# Designing a minibinder for a phage tail protein

The target is a phage tail protein from Burkholderiaceae, or possibly one domain of it.

Target sequence: MTDTKAEITKRLAVLVGLEVSWVSHAGDMLTMQFGPQRRHTLRGREREDGAWALHVQCDWRIERDGRAASSREDLRGADEKAHDTATRLHGMLVGQGPIKVEKLSAYDTGGMVIVLSRGYRLEVVPDGIEDDEDWRFFAPGIDAAHLVIEGGKVAAESFD

Starting binder sequence: MSEELKELLKEQVEFVLELIKEMKEKKLQSPPPNFALTGTVDDEDISVELFAMRSGGEVHYIVNVQVGDKFVELNEEEAKELVK

In silico complex, binder last:
Amino acid sequence: MTDTKAEITKRLAVLVGLEVSWVSHAGDMLTMQFGPQRRHTLRGREREDGAWALHVQCDWRIERDGRAASSREDLRGADEKAHDTATRLHGMLVGQGPIKVEKLSAYDTGGMVIVLSRGYRLEVVPDGIEDDEDWRFFAPGIDAAHLVIEGGKVAAESFD
Amino acid sequence: MSEELKELLKEQVEFVLELIKEMKEKKLQSPPPNFALTGTVDDEDISVELFAMRSGGEVHYIVNVQVGDKFVELNEEEAKELVK
């Protein structure tokens, strides 16, 4: 039996105390990584990954000290606009010194809030559309099931 | 863009296309995390990032390419054309 709020809370608890270590995007999807970037070799090539990754395909907003800093709309439109937004967010959350996860809370509707140091707050709100992925959370390079929120609920593949 | 820079870019995109092929062959249900290859030629930075997105029951691959201050987002077919 899956309790959406409880499962999200359980899976994301590992983030508390970790730093935001990468911010990027793909299309209008926000991507973030947490924990130290670790160097790996893959087929003779170096790569770096944080310990954990978050991909957000649904609505989100970032505030600082209660004031809007960015939201999903900033990734929509031309590729250059989306890239500029991701670059700015990376500079804010990674480039200005450590930003750590202080607290996590989750909603029964599949959303969640990550409270970050220096007054930053990320809120993720599922679009709630049946059969569409909202967001996912996983450990890069680890062969384990990703936590996947689909239609505002924990998808069955989260337990594979 | 110099020939050396073009060759590095081609190499990195070819590597990413091999990763995509492997993910398809293994029928991975969960796409890989952020993946970035970086490099520098004559003080010009290159970054090639791979993302996989699930939408409508299908997996779509996005290859983000940055060369200096220029950025382009490619789908799988566009990435294949780049390395032809």
């Amino acid at each position: 039996m899956t309790d959406t709020k409880a499962e999200i809370t359980k899976r994301l608890a590992v983030l508390v105390g970790l730093e935001v270590s990468w911010v990027s995007h793909a299309g209008d999807m926000l991507t973030m990584q947490f924990g130290p970037q670790r160097r790996h070799t893959l087929r003779g090539r170096e790569r770096e990954d944080g310990a954990w990754a978050l991909h957000v395909q649904c609505d989100w907003r970032i505030e600082r000290d209660g004031r809007a800093a960015s939201s999903r709309e900033d990734l929509r439109g031309a590729d250059e606009k989306a890239h500029d937004t991701a670059t700015r967010l990376h500079g804010m959350l990674v480039g200005q010194g450590p930003i750590k996860v202080e607290k996590l809370s989750a909603y029964d509707t599949g959303g969640m809030v990550i409270v970050l140091s220096r007054g930053y707050r990320l809120e993720v709100v599922p679009d709630g559309i049946e059969d569409d992925e909202d967001w996912r959370f996983f450990a890069p390079g680890i062969d384990a099931a990703h936590l996947v929120i689909e239609g505002g609920k924990v998808a069955a593949e989260s337990f594979d | 863009m110099s020939e050396e820079l073009k060759e590095l870019l081609k190499e990195q995109v070819e590597f990413v296309l091999e990763l995509i092929k492997e993910m398809k062959e293994k029928k991975l249900q969960s796409p890989p995390p952020n993946f970035a290859l970086t490099g520098t030629v004559d003080d010009e930075d290159i970054s090639v990032e791979l993302f996989a997105m699930r939408s409508g029951g299908e997996v779509h691959y996005i290859v983000n390419v940055q060369v200096g201050d220029k950025f382009v987002e490619l789908n799988e077919e566009e990435a294949k054309e780049l390395v032809k």

Every structure and binding effect described here is computed, not measured.

## Candidate 1

True or false: with p.Glu73Ile, the binder is predicted to bind less well than its parent, the starting design. True, it binds less well in the model.

Glu73, on the binder's fourth strand, hydrogen-bonds to the backbone of target Gly27 but sits near the like-charged Asp79. Isoleucine rests against both and bonds to Asp79 through its backbone. Losing the Gly27 bond probably outweighs the relief from repulsion. The parent stays.

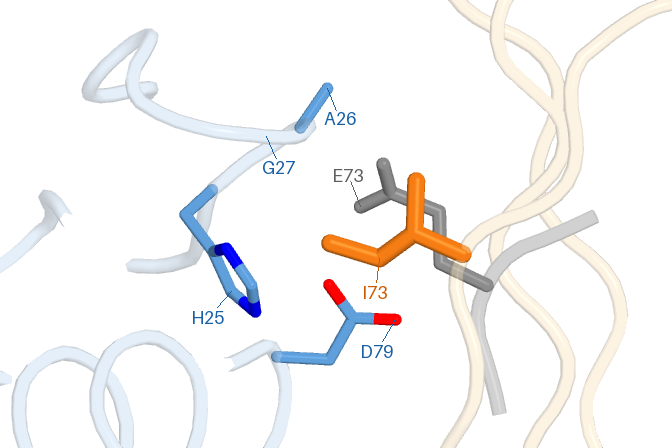
Binder p.Glu73Ile beside target Gly27 and Asp79, with the old side chain gray, the new one orange and target residues blue. Here and below, any dashes link polar atoms that lie close in one sampled model; the discussion ignores those that don't recur across predictions.

## Candidate 2

Do p.Glu22Trp, p.Pro33Tyr and p.Asn34Glu compromise predicted binding? No, they improve it greatly.

In the binder's first helix, Trp22 trades a salt bridge with target Arg43 for contact with Leu42 and Arg43. In the binder's loop, Pro33 touched target Phe138 and Pro140, whereas Tyr33 spreads across Arg136, Phe138 and His146. On the first strand, Glu34 replaces glancing contacts with hydrogen bonds to target Gln33, His55 and Arg47, despite nearby Asp49. Any of these could contribute, and all carry forward in the new parent.

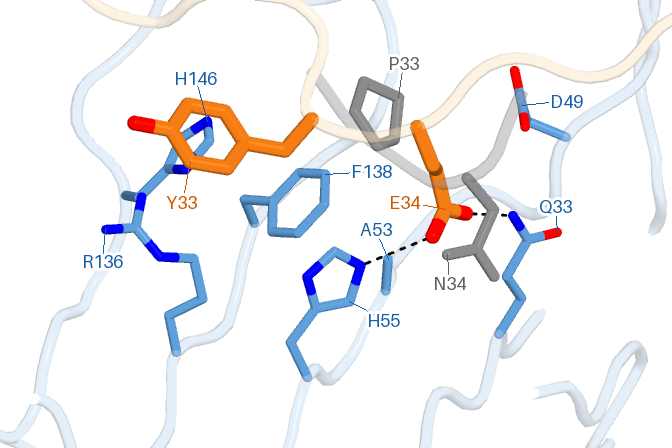
Binder p.Asn34Glu and p.Pro33Tyr with target Gln33, His55, Arg136, Phe138 and His146.

## Candidate 3

Should p.Ser30Tyr be considered a gain-of-binding change? No, it is predicted to lose binding.

Binder Ser30, in the loop, hydrogen-bonds with target Asp143 and Ala144. Tyrosine gives up those bonds, lies along Asp143 to Ala145, and reaches the backbone of Asp160. The broader contact apparently does not repay the loss in this parent, so serine stays.

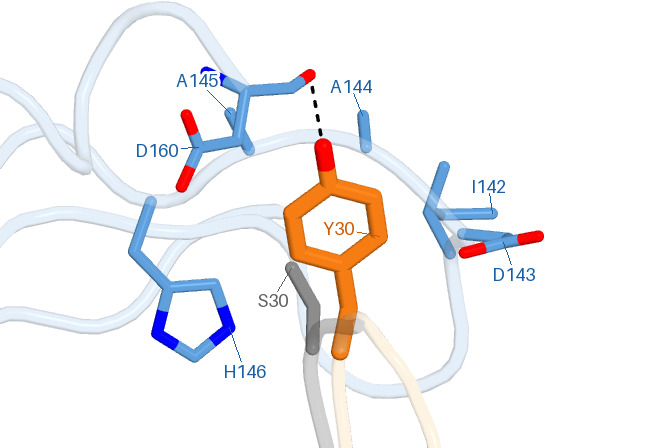
Binder p.Ser30Tyr near target Asp143, Ala144, Ala145 and Asp160.

## Candidate 4

After p.Thr38Val, does predicted binding go down? Yes, it goes down.

Neither residue at this first-strand position keeps a lasting contact with the target. Elsewhere, binder Glu49 gains a bond to target Trp22, while binder Ser30, Pro32 and Leu37 lose contacts with target Ala144, Leu42 and Arg45, respectively. The effect seems indirect, and the parent stands.

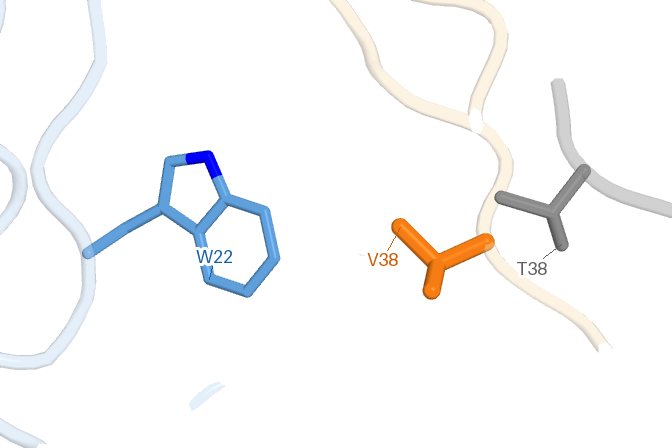
Binder p.Thr38Val with target Trp22.

## Candidate 5

Do p.Tyr33Ser, p.Arg54Leu and p.Ile62Lys reduce predicted affinity? Yes, sharply.

Binder Ser33 keeps target Phe138 but loses Arg136 and His146. On the second strand, Leu54 lacks the arginine's backbone bond to target Gln57 and its salt bridge with Glu157. On the third, Lys62 only grazes target Ala26, which isoleucine sat against. These losses cannot be weighed separately, and none of the changes is kept.

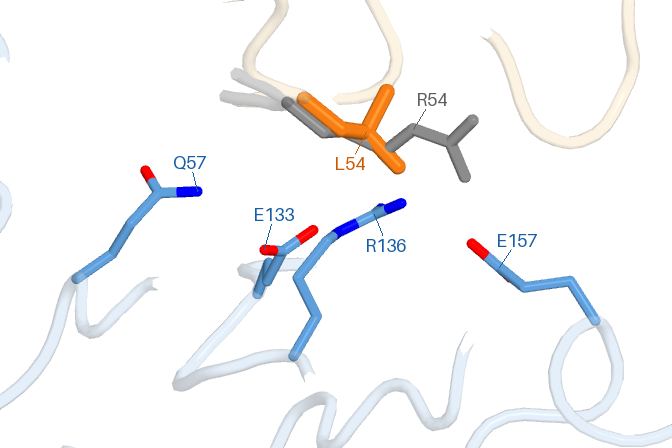
Binder p.Arg54Leu among target Gln57, Glu133, Arg136 and Glu157.

## Candidate 6

True or false: with p.Ala36Arg, the binder is expected to bind less well than the parent. False; it is predicted to bind better.

Binder Ala36, on the first strand, hardly reaches target Arg47. Arginine lays its long side chain against target Trp22 and hydrogen-bonds to Gln37 and the backbone of Glu48. Its reach and its hydrogen-bond donors likely explain the gain. This candidate becomes the parent.

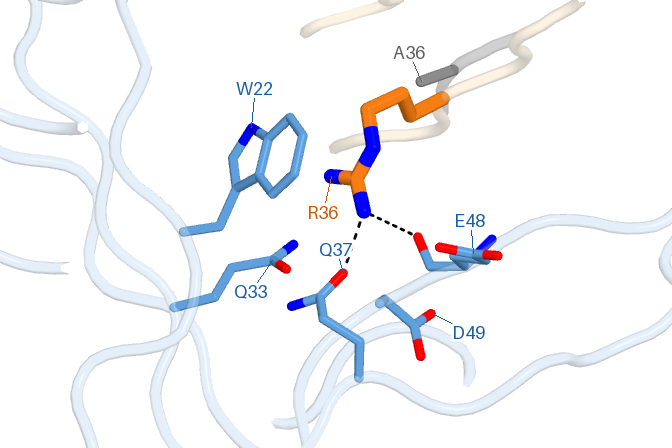
Binder p.Ala36Arg with target Trp22, Gln37 and Glu48.

## Candidate 7

Does p.Ser30Tyr compromise predicted binding now that the parent carries Arg36? No, it roughly matches the parent.

Tyrosine again exchanges serine's bonds with target Asp143 and Ala144 for a broad contact extending to Asp160. Contact with target His146 goes, and binder Gln29 no longer leans on Asp160. The contacts do not show why the earlier penalty disappears. Serine stays.

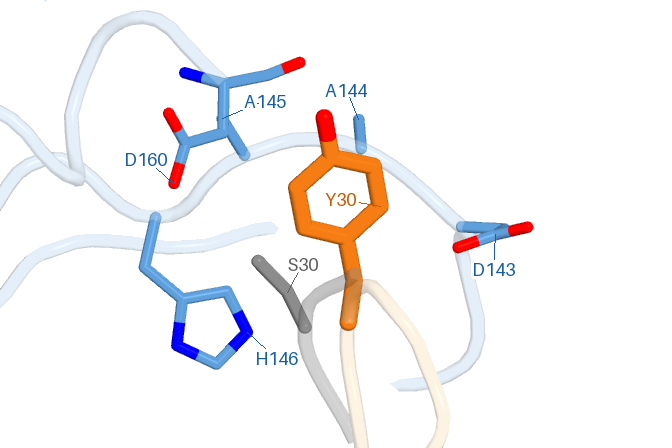
Binder p.Ser30Tyr beside target Asp143, Ala144, His146 and Asp160.

## Candidate 8

Should p.Phe35Tyr, p.Asn64Lys and p.Glu73Val count as a gain of binding? No, together they lose predicted binding.

Binder Tyr35 keeps the first strand's contact with target Leu42 and Arg47 and adds a bond to the Arg45 backbone. Third-strand Lys64 still bonds to target His25 and now reaches Ser24, while binder Glu49 loses its bonds to target Ser24 and Trp22. Binder Val73, like isoleucine earlier, drops the bond to target Gly27. These losses may outweigh the additions. The parent stays.

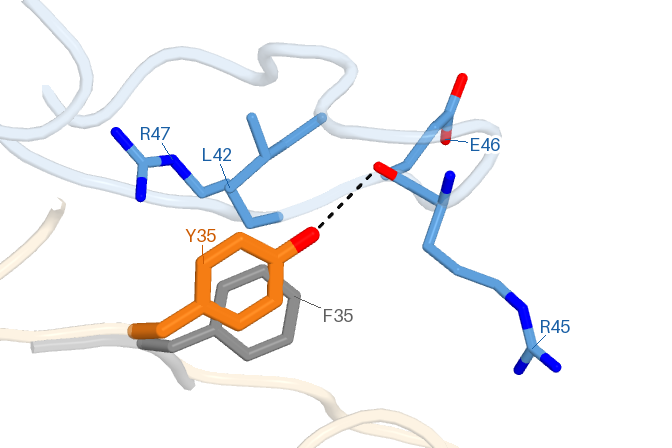
Binder p.Phe35Tyr with target Leu42, Arg45 and Arg47.

## Candidate 9

After p.Trp22Glu, p.Glu34Asn and p.Arg36Ala, does predicted binding fall? Yes, it falls a long way.

Each restores a starting residue. Binder Glu22 recovers its salt bridge with target Arg43, but Asn34 loses the bonds to target Gln33 and His55, and Ala36 cannot reach target Trp22, Gln37 or Glu48. Binder Tyr33 remains, so it cannot sustain the earlier gains alone. The parent is retained.

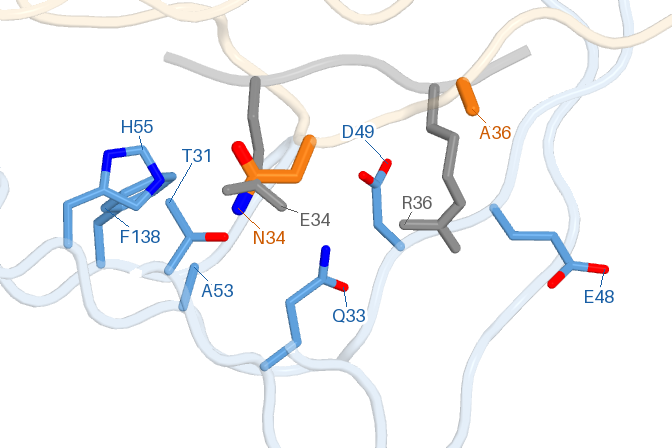
Binder p.Glu34Asn and p.Arg36Ala near target Gln33, Glu48 and His55.

## Candidate 10

Does p.Arg54Glu reduce predicted affinity? No, it leaves it about as is.

Binder Arg54 pairs with target Glu157 while sitting near the positive Arg136. Glutamate reverses this, pairing with Arg136 while facing Glu133 and Glu157. Both keep the backbone bond to target Gln57. This mixed patch seems to accept either charge. Arginine stays.

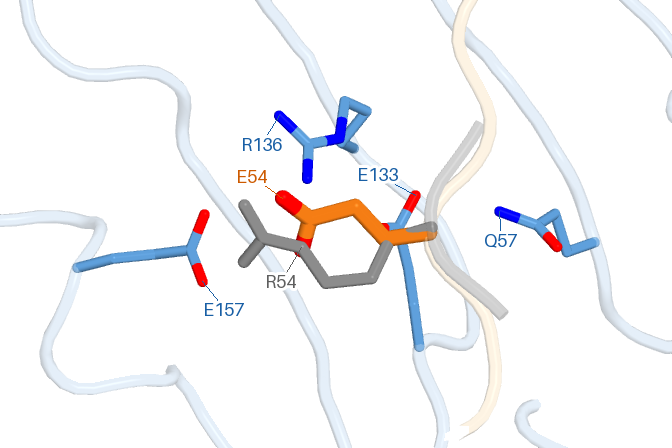
Binder p.Arg54Glu among target Gln57, Glu133, Arg136 and Glu157.

## Candidate 11

True or false: with p.Phe15Trp, p.Arg36Asn and p.Leu37Ala, predicted binding drops below the parent's. True, it is weaker.

In the binder's first helix, Trp15 keeps target Arg45 but loses Arg43. The shorter Asn36 only brushes target Trp22 and forfeits the bonds to Gln37 and Glu48, while Ala37 loses leucine's contact with target Arg45. The result fits a need for reach along the first strand, though no change is isolated. All are dropped.

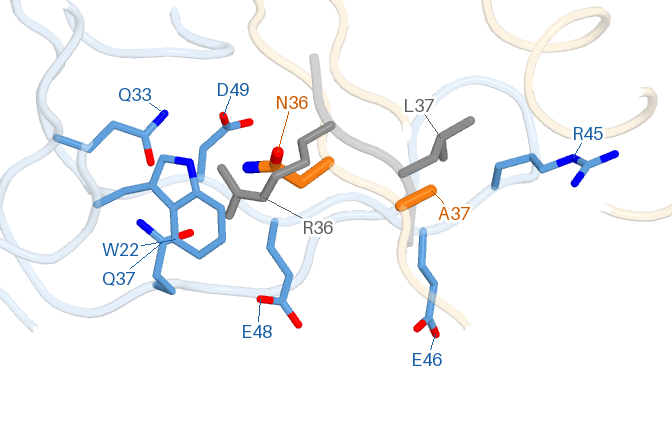
Binder p.Arg36Asn and p.Leu37Ala near target Trp22, Gln37, Arg45 and Glu48.

## Candidate 12

Does p.Glu73Gln compromise predicted binding? No, it is about even with the parent.

Glutamine keeps the bond to the target's Gly27 backbone, touches Ala26 and removes the charge near Asp79. Together with the isoleucine and valine candidates, this suggests that the hydrogen bond matters more than the repulsion. Glutamate stays.

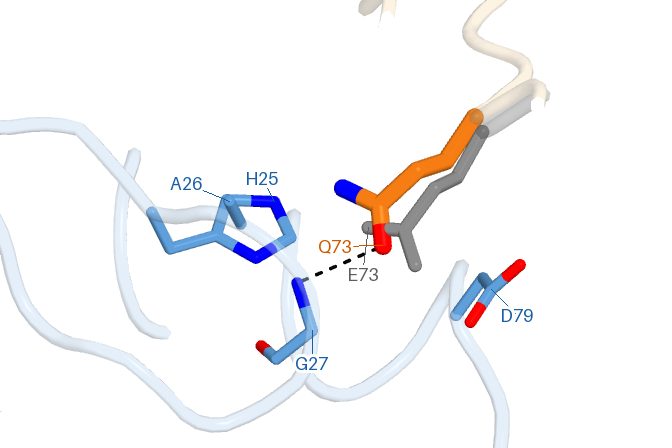
Binder p.Glu73Gln beside target Ala26, Gly27 and Asp79.

## Candidate 13

Should p.Phe15Met, p.Arg36Gln and p.Glu49Tyr be considered a gain-of-binding set? No, the predicted loss is large.

Binder Met15 holds target Arg45 but not Arg43. Gln36 makes only faint contacts where arginine bonded to target Gln37 and Glu48. On the second strand, Tyr49 rests against target Trp22 in place of glutamate's bonds to Trp22 and Ser24. Losing Arg36 again coincides with a setback, but the other changes may share the cost. The parent stands.

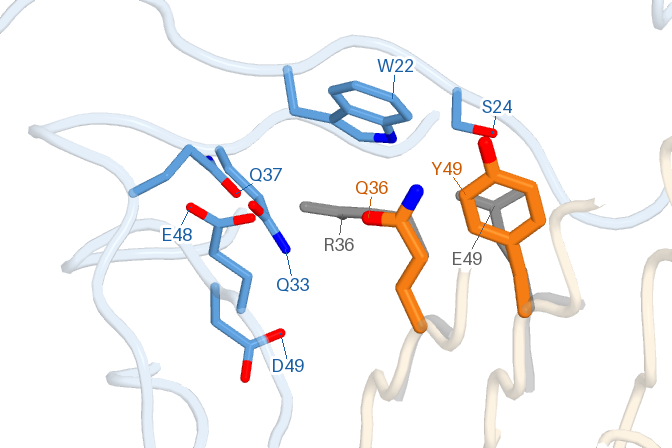
Binder p.Arg36Gln and p.Glu49Tyr with target Trp22, Ser24, Gln37 and Glu48.

## Candidate 14

After p.Gln29Asn, does predicted binding go down? No, it stays about level.

Binder Gln29, in the loop, touches target Asp160 and bonds to its backbone. The shorter asparagine merely skims target Asp143, so the glutamine's contacts appear dispensable. The parent is unchanged.

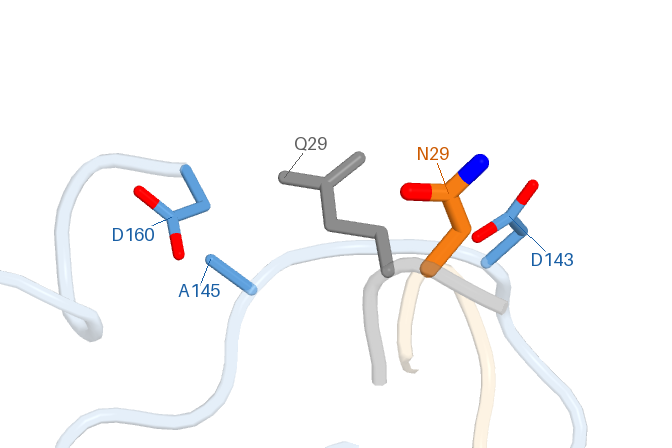
Binder p.Gln29Asn near target Asp143 and Asp160.

## Candidate 15

Does p.Phe71Asp reduce predicted affinity? Yes, it reduces it.

Binder Phe71, on the fourth strand, nestles against target His25 and His83. Aspartate bonds to His83 but loses His25 and brings a negative charge near target Asp79. Binder Gln66 also loses its His83 bond. An uncharged ring probably suits this spot better, and phenylalanine stays.

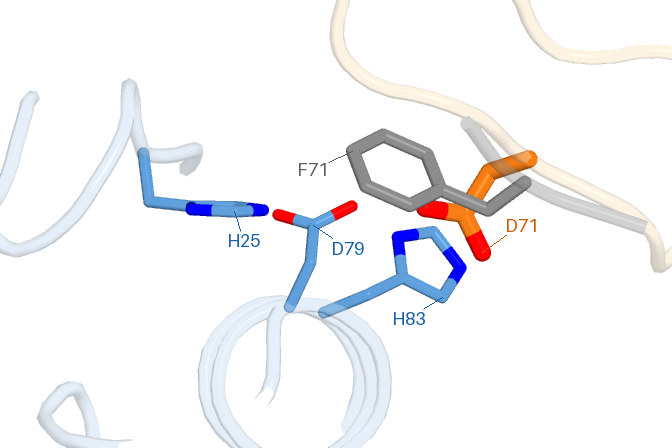
Binder p.Phe71Asp with target His25, Asp79 and His83.

## Candidate 16

True or false: with p.Ser30Tyr, p.Thr38Val and p.Gln66Asn, the binder is expected to bind less well than the parent. False; predicted binding improves.

Binder Tyr30 makes the same trade as before, covering target Asp143 to Ala145 and Asp160. Where threonine had no lasting contact, Val38 now touches target Glu46 and Glu48 and bonds backbone to backbone with Glu46. Binder Arg36 adds a similar bond with Glu48, suggesting strand-like pairing. On the third strand, Asn66 gives up glutamine's bond to target His83, and the first helix loses some contacts while gaining another.

Neither Tyr30 nor Val38 helped alone in earlier candidates, and Asn66 has no separate test, so the credit belongs to the combination. It becomes the parent.

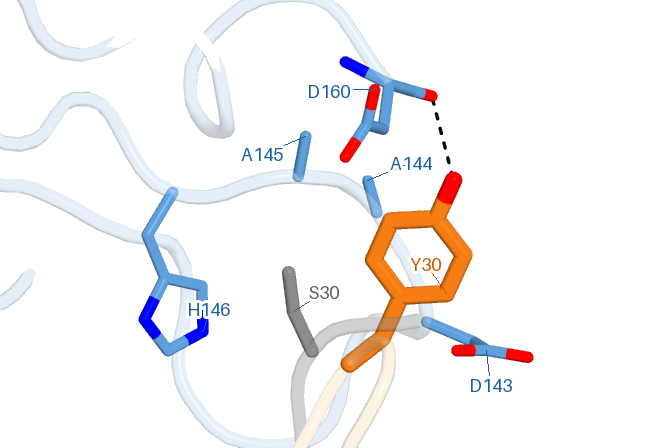
Binder p.Ser30Tyr alongside target Asp143, Ala144, Ala145 and Asp160.

## Candidate 17

Do p.Glu34Pro, p.Arg36Tyr and p.Phe51Tyr compromise predicted binding? Yes, severely.

Binder Pro34 still touches target Phe138 but loses the bonds to Gln33 and His55. Tyr36 stays against target Glu48, yet gives up the salt bridge and backbone pairing there, along with Trp22 and Gln37. Second-strand Tyr51 keeps target Ala26, Met29 and Thr31 and adds His55. The first-strand losses are the likelier cause. None of the changes is kept.

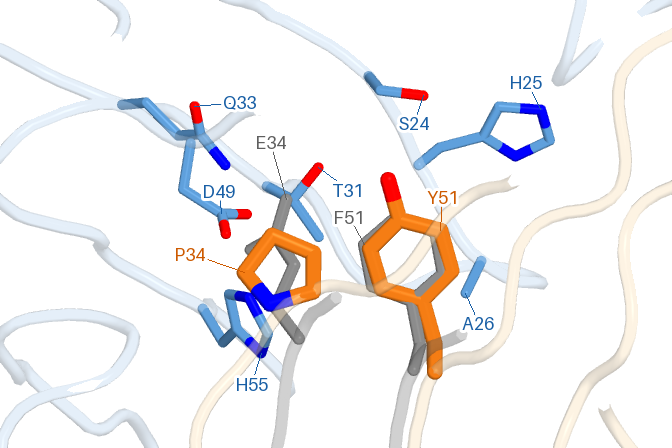
Binder p.Phe51Tyr and p.Glu34Pro with target Ala26, Thr31, Gln33 and His55.

## Candidate 18

Should p.Glu11Phe, p.Glu49Met and p.Met53Gln count as a gain of binding? No, the predicted effect is roughly neutral.

In the binder's first helix, Phe11 turns a faint contact with target Arg45 into a closer fit against Gly44 and Arg45. Met49 loses the bonds to target Trp22 and Ser24. Second-strand Gln53 keeps target Met29 and Gln57 and adds a bond to the latter. Gains and losses may cancel, and the parent stays.

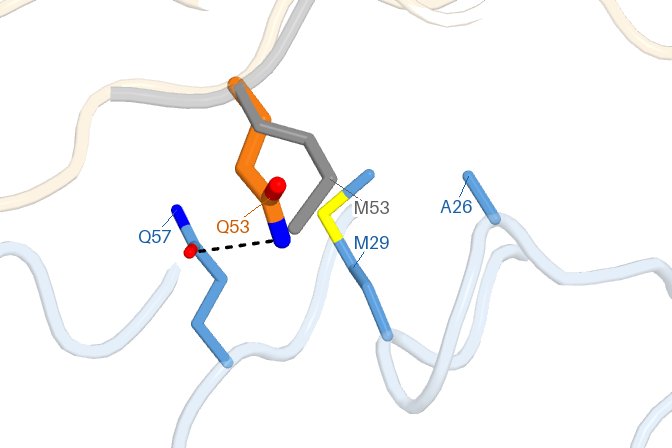
Binder p.Met53Gln beside target Ala26, Met29 and Gln57.

## What this target wants from a binder

The best design is candidate 16, predicted with a confident interface to bind far better than the start. It carries p.Glu22Trp, p.Ser30Tyr, p.Pro33Tyr, p.Asn34Glu, p.Ala36Arg, p.Thr38Val and p.Gln66Asn.

Final binder sequence: MSEELKELLKEQVEFVLELIKWMKEKKLQYPPYEFRLVGTVDDEDISVELFAMRSGGEVHYIVNVNVGDKFVELNEEEAKELVK

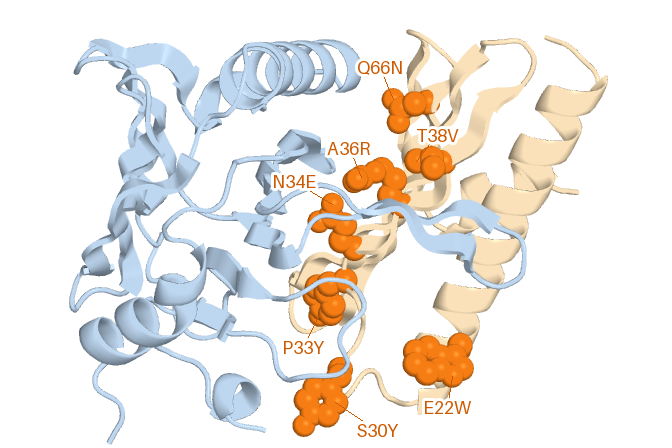
The final complex, with the target pale blue, the binder pale orange and side chains that differ from the start as orange spheres.

The predictions favor a well-anchored first strand. The clearest evidence is for a long, positive side chain at binder position 36, reaching target Trp22, Gln37 and Glu48. Grouped changes also support a hydrogen-bonding glutamate at 34, facing target Gln33 and His55, and an aromatic ring at 33, over target Arg136, Phe138 and His146. Binder Tyr30 and Val38 are favored only in combination with other changes.

Around this core, the models favor a ring at binder position 71 against target His25 and His83, and glutamate or glutamine at 73 to bond with target Gly27. Binder Phe15, Phe35 and Leu37 cover the target's Leu42 to Arg47 stretch, while binder Phe51 and Ile62 meet target Ala26, though none is tested alone. Binder position 54 accepts either charge, and 29 tolerates a shorter amide.

The predictions argue against replacing Arg36, removing the hydrogen bonds at 34, placing aspartate at 71 or putting a branched hydrophobic residue at 73.